Client: The target is Activator of Hsp90 ATPase homologue 1/2-like C-terminal domain-containing protein.

Target sequence: MATFRARDRSSAVLQSSRSEVWAALTDPDLIARLTPYVTSIEAHGDRWTWRMGTIPVLGVSVAPKFTEVMELHPEERIVFTHDPEQPDEMTAVTGTYDLADHGDGGTEVSIDLEIAATLPLPGLTRIAVERVMAGVVKHMGTVFSRNLLKHLGEA

Starting minibinder: SLIKNLEEVIEIYEEGEKDLTKEFLKWYKAASGKEKEELLKEYLKIMKEFREFFKNLYEEIVEFIIEYAKENGIDLNQ

A model of the two together, with the target as the first chain:
Amino acid sequence: MATFRARDRSSAVLQSSRSEVWAALTDPDLIARLTPYVTSIEAHGDRWTWRMGTIPVLGVSVAPKFTEVMELHPEERIVFTHDPEQPDEMTAVTGTYDLADHGDGGTEVSIDLEIAATLPLPGLTRIAVERVMAGVVKHMGTVFSRNLLKHLGEA
Amino acid sequence: SLIKNLEEVIEIYEEGEKDLTKEFLKWYKAASGKEKEELLKEYLKIMKEFREFFKNLYEEIVEFIIEYAKENGIDLNQ
């Protein structure tokens, strides 16, 4: 068993208001539609359970499920942490979205997240999968950002 | 940006290829006889699949760049 970590830090300036951005970021069905490789996000109270589609990685199919506890500070900040009541989940996602005013009525959105995953992979396969997953995370972030802009009518 | 995303993915691929080869050579040097043959087969299989994955990822990113250029009126003449 080996644990690997990936981190993504990025920001974007949007013409949409903090209220409009907040509505999009707190809509689990919308987020699932905008994020590649996501099958569903189910919200139960302050907990979001993400289910990913099958991602074939070097002969290993990975379909991670992870649950986040959502701490909401309306129109300012979302803090998400791995749900401590789900200790058996092999993937944990933790991080923040930060919303700040930008210019005349717009919003600067910042994301800082970390993914930790434990995989029973030996030797060369582990190295390959870690790099594949890093590439996937980078691409997911890019696609999500563009889809969000299109949803908000800015692209 | 999309170009920065492509640059970062290229770096991930290149570092991964380097790490895979270094780890293979470390084990290969320590192995003997039939173990060497099995390690080589494993390395070649993993390297082939690794390259194929990143080739497909590059194609997806390039398609994203092409779509962006068309939406923003950038002339794509060859």

Consultant: Nothing here is measured; every structure and every effect on binding is a model's prediction.

Client: For the first trial, rate the binder substitution p.Phe54Ser as positive, negative, or null for affinity.

Consultant: Negative, by prediction. Phe54, on the binder's second helix, rests against target Arg131 and Val132, while serine makes no lasting contact. The ring probably supplies nonpolar surface that a small polar side chain cannot. The starting design stays.

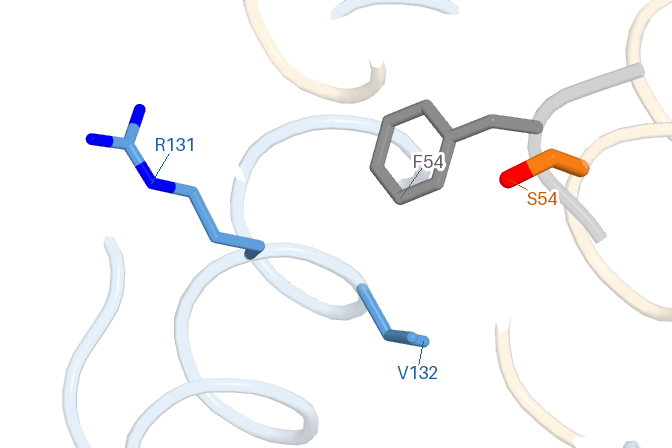
Binder p.Phe54Ser near target Arg131 and Val132, with the old side chain gray, the new one orange and target residues blue. Dashes in these pictures mark polar contacts in a single prediction; only those that persist from model to model count as bonds in the text.

Client: Do p.Glu8Asp and p.Leu20Phe together tighten or loosen the modelled complex?

Consultant: They tighten it, giving the best design so far. On the binder's first helix, Asp8 keeps glutamate's salt bridge to target Lys138. Phe20 meets target Ile127 and Ala128, as leucine does, but leaves Leu124. The broader ring may suit this nonpolar patch, though neither substitution is isolated.

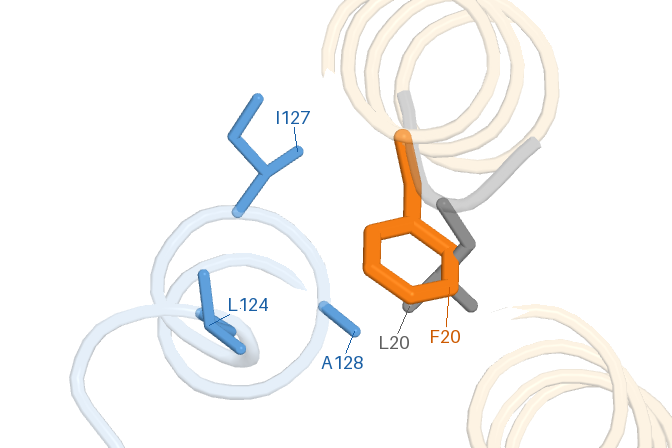
Binder p.Leu20Phe with target Leu124, Ile127 and Ala128.

Client: Would adding p.Asn5His and p.Phe50Tyr hurt how this binder sticks?

Consultant: No, they are predicted to help, and both carry forward. Binder His5 keeps asparagine's contact with target Lys138 and hydrogen bond to Thr142, and adds a hydrogen bond to His139. On the second helix, Tyr50 covers target Ala128, Arg131 and Val132 just as phenylalanine does. Histidine's extra reach is a plausible explanation, but the gain belongs to the pair.

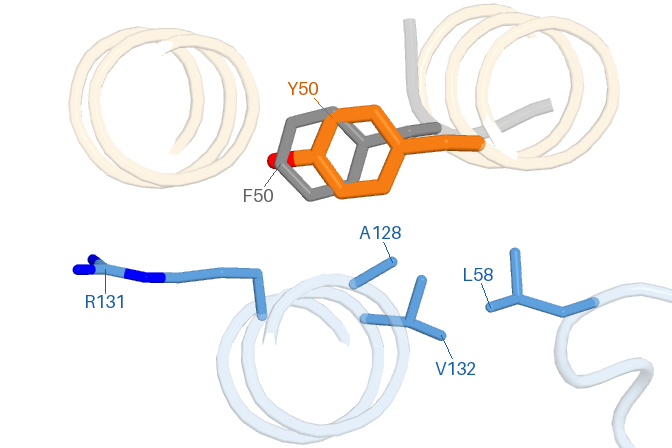
Binder p.Phe50Tyr with target Leu58, Ala128, Arg131 and Val132.

Client: Do p.Phe20Leu and p.Tyr68Glu reduce binding relative to the best design so far?

Consultant: Yes, predicted binding falls, so both are dropped. Binder Phe20 now spans target Leu124 and Ile127, whereas leucine reaches only Ile127. Late in the second helix, Glu68 trades tyrosine's packing against target Arg146 for salt bridges to Arg146 and Lys150. These may not repay the lost packing.

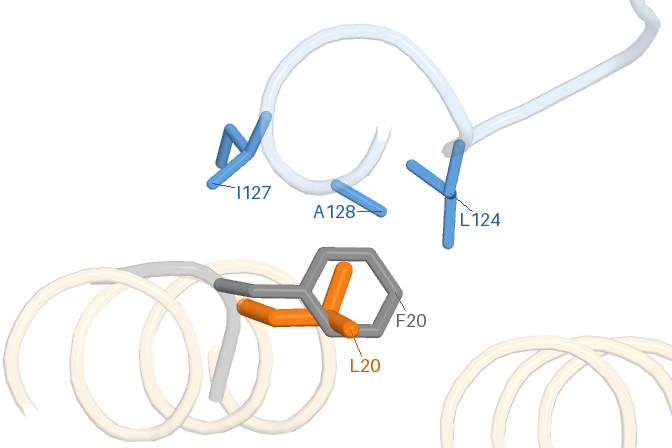
Binder p.Phe20Leu with target Leu124, Ile127 and Ala128.

Client: In your view, do p.His5Glu and p.Asp19Leu make the binder stick better?

Consultant: No, predicted binding is far worse, and neither stays. Binder Glu5 pairs with target Lys138 but forfeits the hydrogen bonds to His139 and Thr142. Farther along the first helix, Leu19 still touches target Ile127 but lacks aspartate's salt bridge to Arg131. Either polar loss could be responsible.

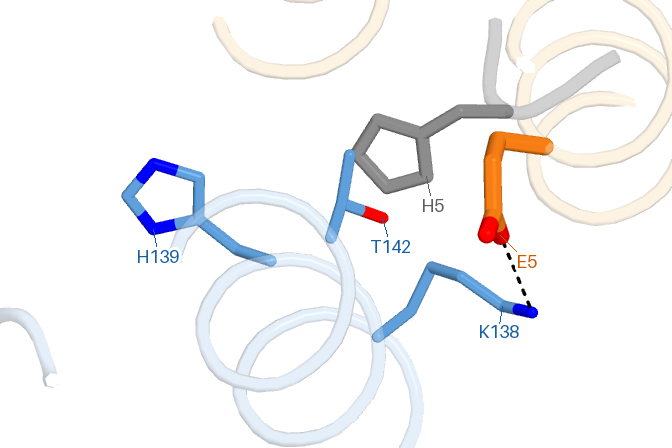
Binder p.His5Glu with target Lys138, His139 and Thr142.

Client: Consider p.Tyr58Leu. Does it raise, lower, or preserve binding?

Consultant: It raises predicted binding and joins the best design so far. Neither side chain at this second-helix position steadily touches the target. Elsewhere, binder Asp8 regains its salt bridge to target Lys138, and binder Trp27 meets target Gly123. The effect looks indirect, perhaps through how the helices settle.

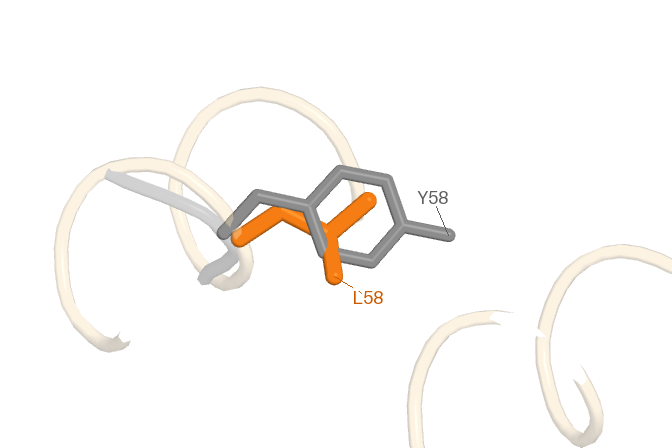
Binder p.Tyr58Leu, with no target residue near enough to draw.

Client: Rate p.Phe20Val with p.Ile61Tyr as positive, negative, or null for affinity.

Consultant: Negative in the model, so neither is kept. Binder Val20 retains target Ile127 but exchanges Leu124 for Ala128. On the second helix, Tyr61 gives up isoleucine's packing against target His139 and hydrogen-bonds to Thr142 and the Lys138 backbone. Binder His5 also loses target His139, which may outweigh the new bonds.

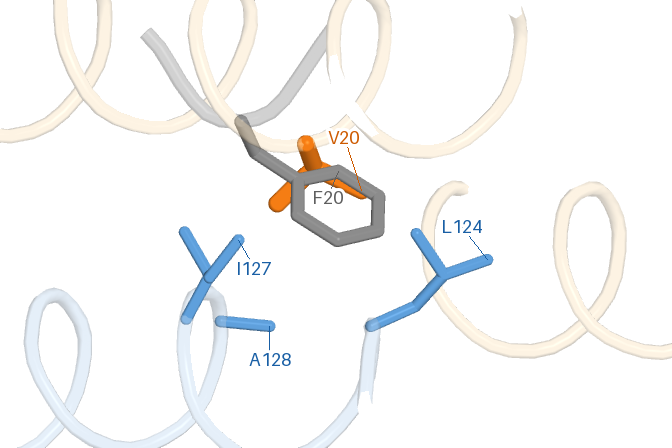
Binder p.Phe20Val with target Leu124, Ile127 and Ala128.

Client: In the model, do p.Phe24Ala and p.Phe53Tyr tighten or loosen the complex?

Consultant: They loosen the modelled complex and are set aside. Binder position 24 only grazes target Leu124 either way, and both rings at 53 lie against target Val132 and Val136. Binder Trp27 loses target Gly123, but the contacts offer no clear cause. A hydroxyl may be unwelcome beside valines, or alanine may weaken the binder's own packing.

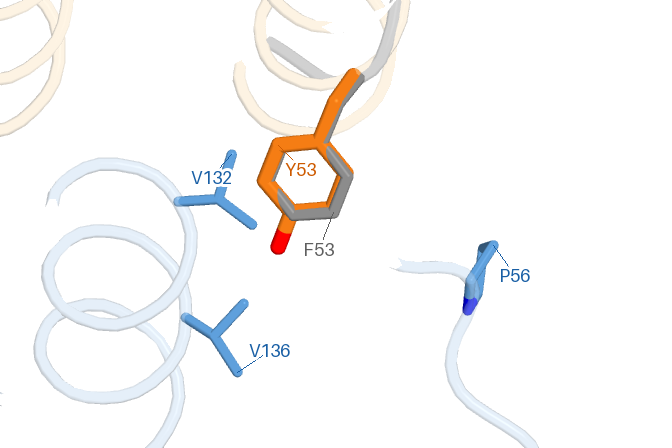
Binder p.Phe53Tyr with target Pro56, Val132 and Val136.

Client: Would p.Trp27Met and p.Glu71Lys hurt binding?

Consultant: No real effect is predicted, and the best design so far stands. On the binder's first helix, Met27 keeps target Leu124 but loses Gly123. At the interface's other end, Lys71 gives up glutamate's salt bridge to target Lys150, suggesting that this peripheral bridge is dispensable.

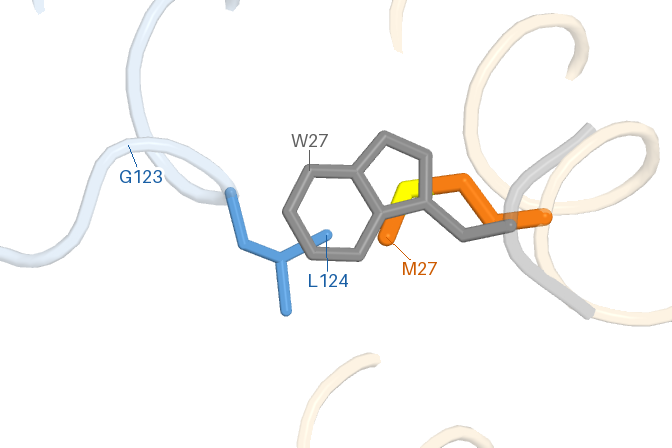
Binder p.Trp27Met with target Gly123 and Leu124.

Client: Does p.Tyr68Trp reduce binding?

Consultant: No, predicted binding holds. Tryptophan leans on target Arg146 as tyrosine does and also reaches Ala155. Extra contact with the end of the target chain seems to add little, so binder Tyr68 stays.

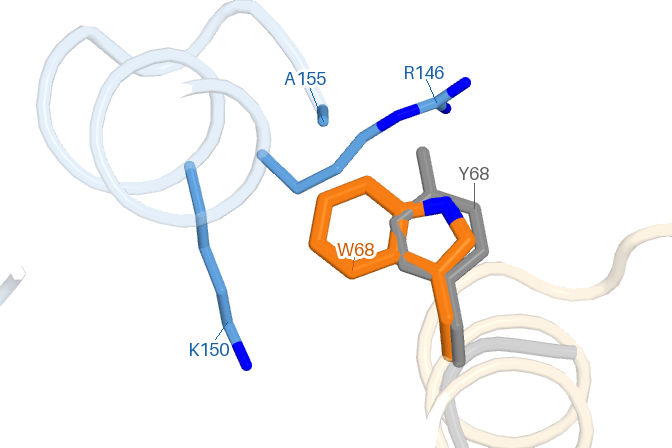
Binder p.Tyr68Trp with target Arg146, Lys150 and Ala155.

Client: Do p.Asp8Asn and p.Tyr68Glu make the binder stick better?

Consultant: No, computed binding stays roughly level, and neither is adopted. Binder Asn8 loses aspartate's packing and salt bridge with target Lys138, while Glu68 again replaces ring packing with bridges to target Arg146 and Lys150. The effects may cancel, or both may be small.

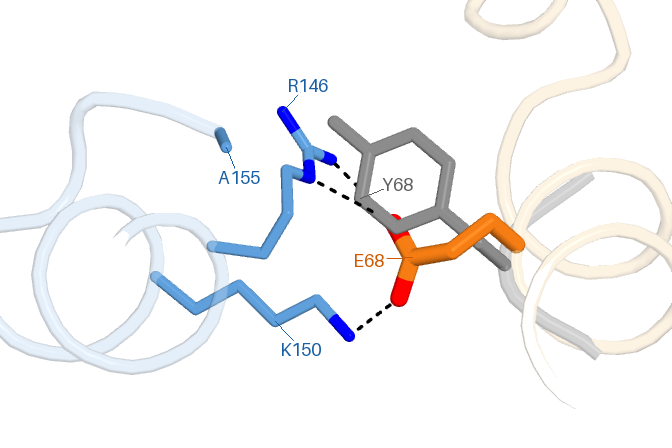
Binder p.Tyr68Glu with target Arg146, Lys150 and Ala155.

Client: Consider p.Val9Tyr with p.Glu15Tyr. Do they raise, lower, or preserve binding?

Consultant: They lower predicted binding sharply and are discarded. On the binder's first helix, Val9 only brushes target Lys138, and Tyr9 finds no stable partner. Position 15 scarcely reaches target Arg131 before or after. These contacts do not explain so large a drop.

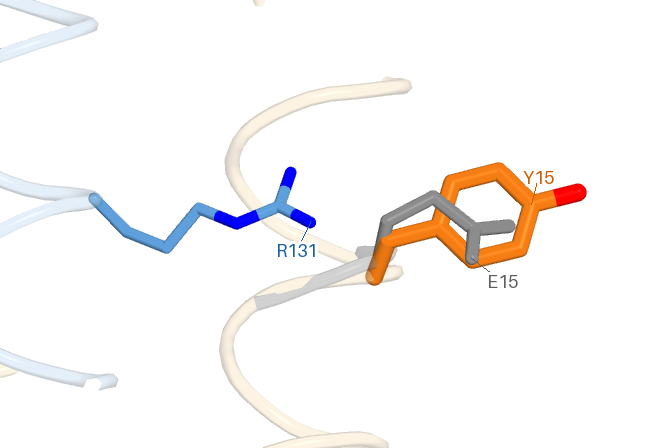
Binder p.Glu15Tyr with target Arg131.

Client: Rate p.His5Tyr with p.Asp8Ile as positive, negative, or null.

Consultant: Negative for predicted affinity, so neither carries forward. Binder Tyr5 retains histidine's packing and its hydrogen bond to target His139, but not the one to Thr142. Ile8 touches target Lys138 without a salt bridge. Packing alone apparently cannot replace the polar interactions.

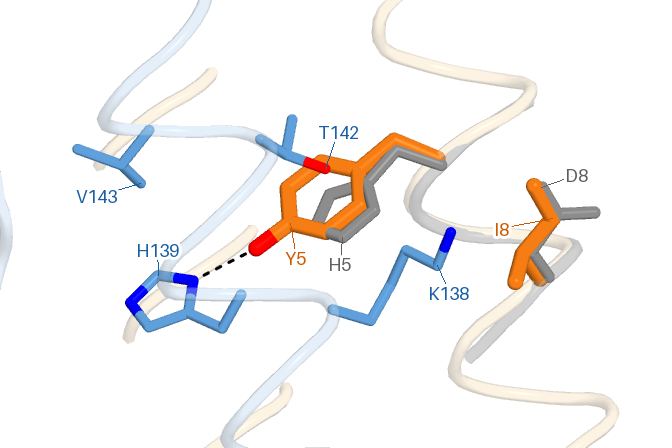
Binder p.His5Tyr and p.Asp8Ile with target Lys138, His139, Thr142 and Val143.

Client: Does p.Ile61Ser tighten or loosen the complex?

Consultant: It loosens the modelled complex, so binder Ile61 stays. Isoleucine sits against target His139, which serine hardly reaches, and binder His5 loses its hydrogen bond to that same residue. Isoleucine's nonpolar bulk may hold this cluster together.

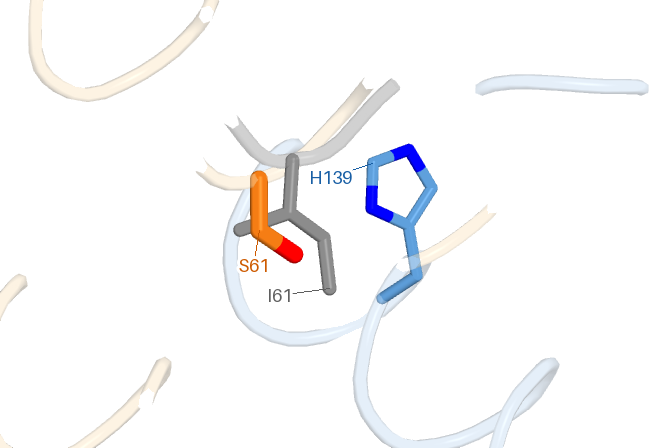
Binder p.Ile61Ser with target His139.

Client: Would p.His5Asn and p.Phe20Leu hurt how the binder sticks?

Consultant: Yes, these reversions are predicted to hurt a great deal and are not kept. Binder Asn5 still bonds to target Thr142 but loses His139 and Lys138. Leu20 keeps target Leu124 and Ile127 and adds Ala128. The contacts point toward position 5, although losing the ring at 20 may also matter.

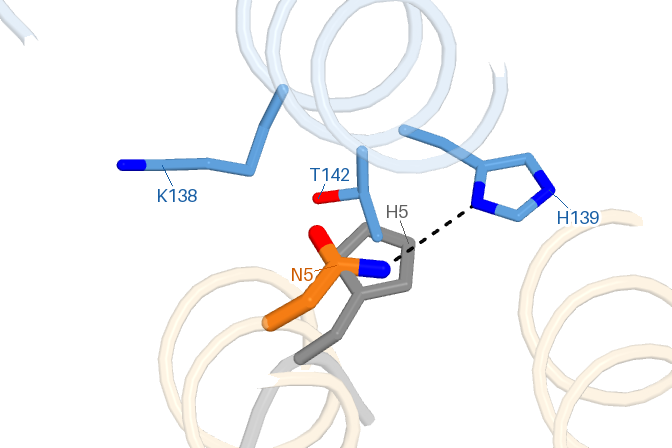
Binder p.His5Asn with target Lys138, His139 and Thr142.

Client: Does p.Ile12Val reduce binding?

Consultant: No, it is expected to hold about steady, and binder Ile12 stays. On the first helix, the shorter valine keeps target Arg131 and Lys138 but loses Ala134, while binder Asp8 lets go of Lys138. Neither lost interaction appears essential.

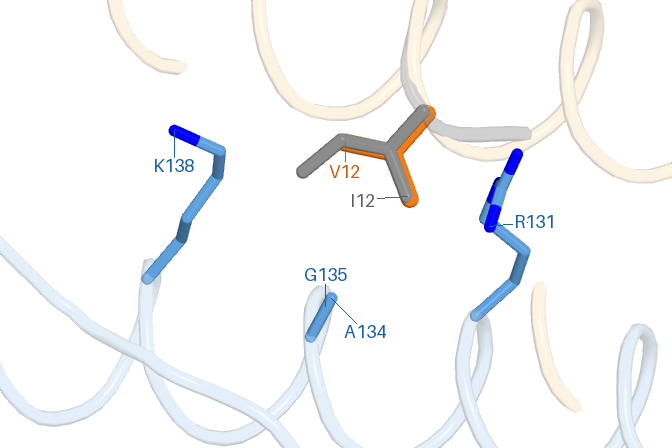
Binder p.Ile12Val with target Arg131, Ala134, Gly135 and Lys138.

Client: Which design is best overall?

Consultant: The one carrying p.Asn5His, p.Glu8Asp, p.Leu20Phe, p.Phe50Tyr and p.Tyr58Leu. It is predicted to bind far better than the start, with a confidently modelled interface.

Final sequence: SLIKHLEDVIEIYEEGEKDFTKEFLKWYKAASGKEKEELLKEYLKIMKEYREFFKNLLEEIVEFIIEYAKENGIDLNQ

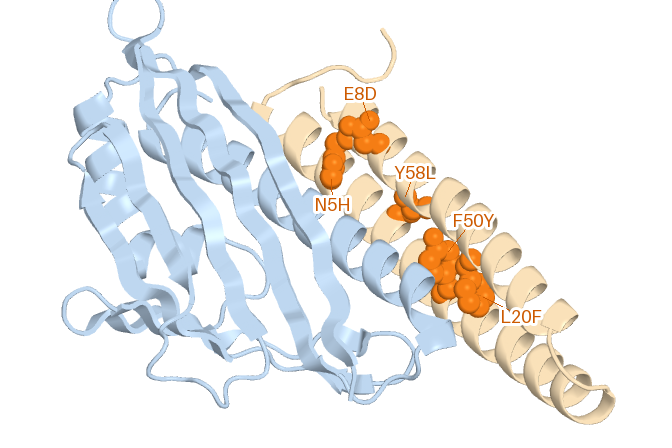
The final complex, with the target pale blue, the binder pale orange and side chains that differ from the start as orange spheres.

Client: What does this target want from a binder?

Consultant: The predictions favor nonpolar packing with well-placed hydrogen bonds. Single substitutions support binder Phe54 against target Arg131 and Val132, binder Ile61 against target His139, and leucine over tyrosine at binder position 58, off the contact surface.

Paired substitutions suggest the rest: histidine at binder position 5, bonding to both target His139 and Thr142; phenylalanine at 20, over target Leu124 and Ile127; and perhaps an acid at 19, facing target Arg131. The best design also lays the aromatic rings of Tyr50 and Phe53 around target Val132. Binder positions 12, 27, 68 and 71 appear more forgiving.

The predictions disfavor serine at binder position 54 or 61, tyrosines at 9 and 15 together, and alanine at 24 with tyrosine at 53. Every trial that replaces binder His5 or Phe20 fares worse, and trials adding salt bridges to target Arg146 and Lys150 bring no predicted gain.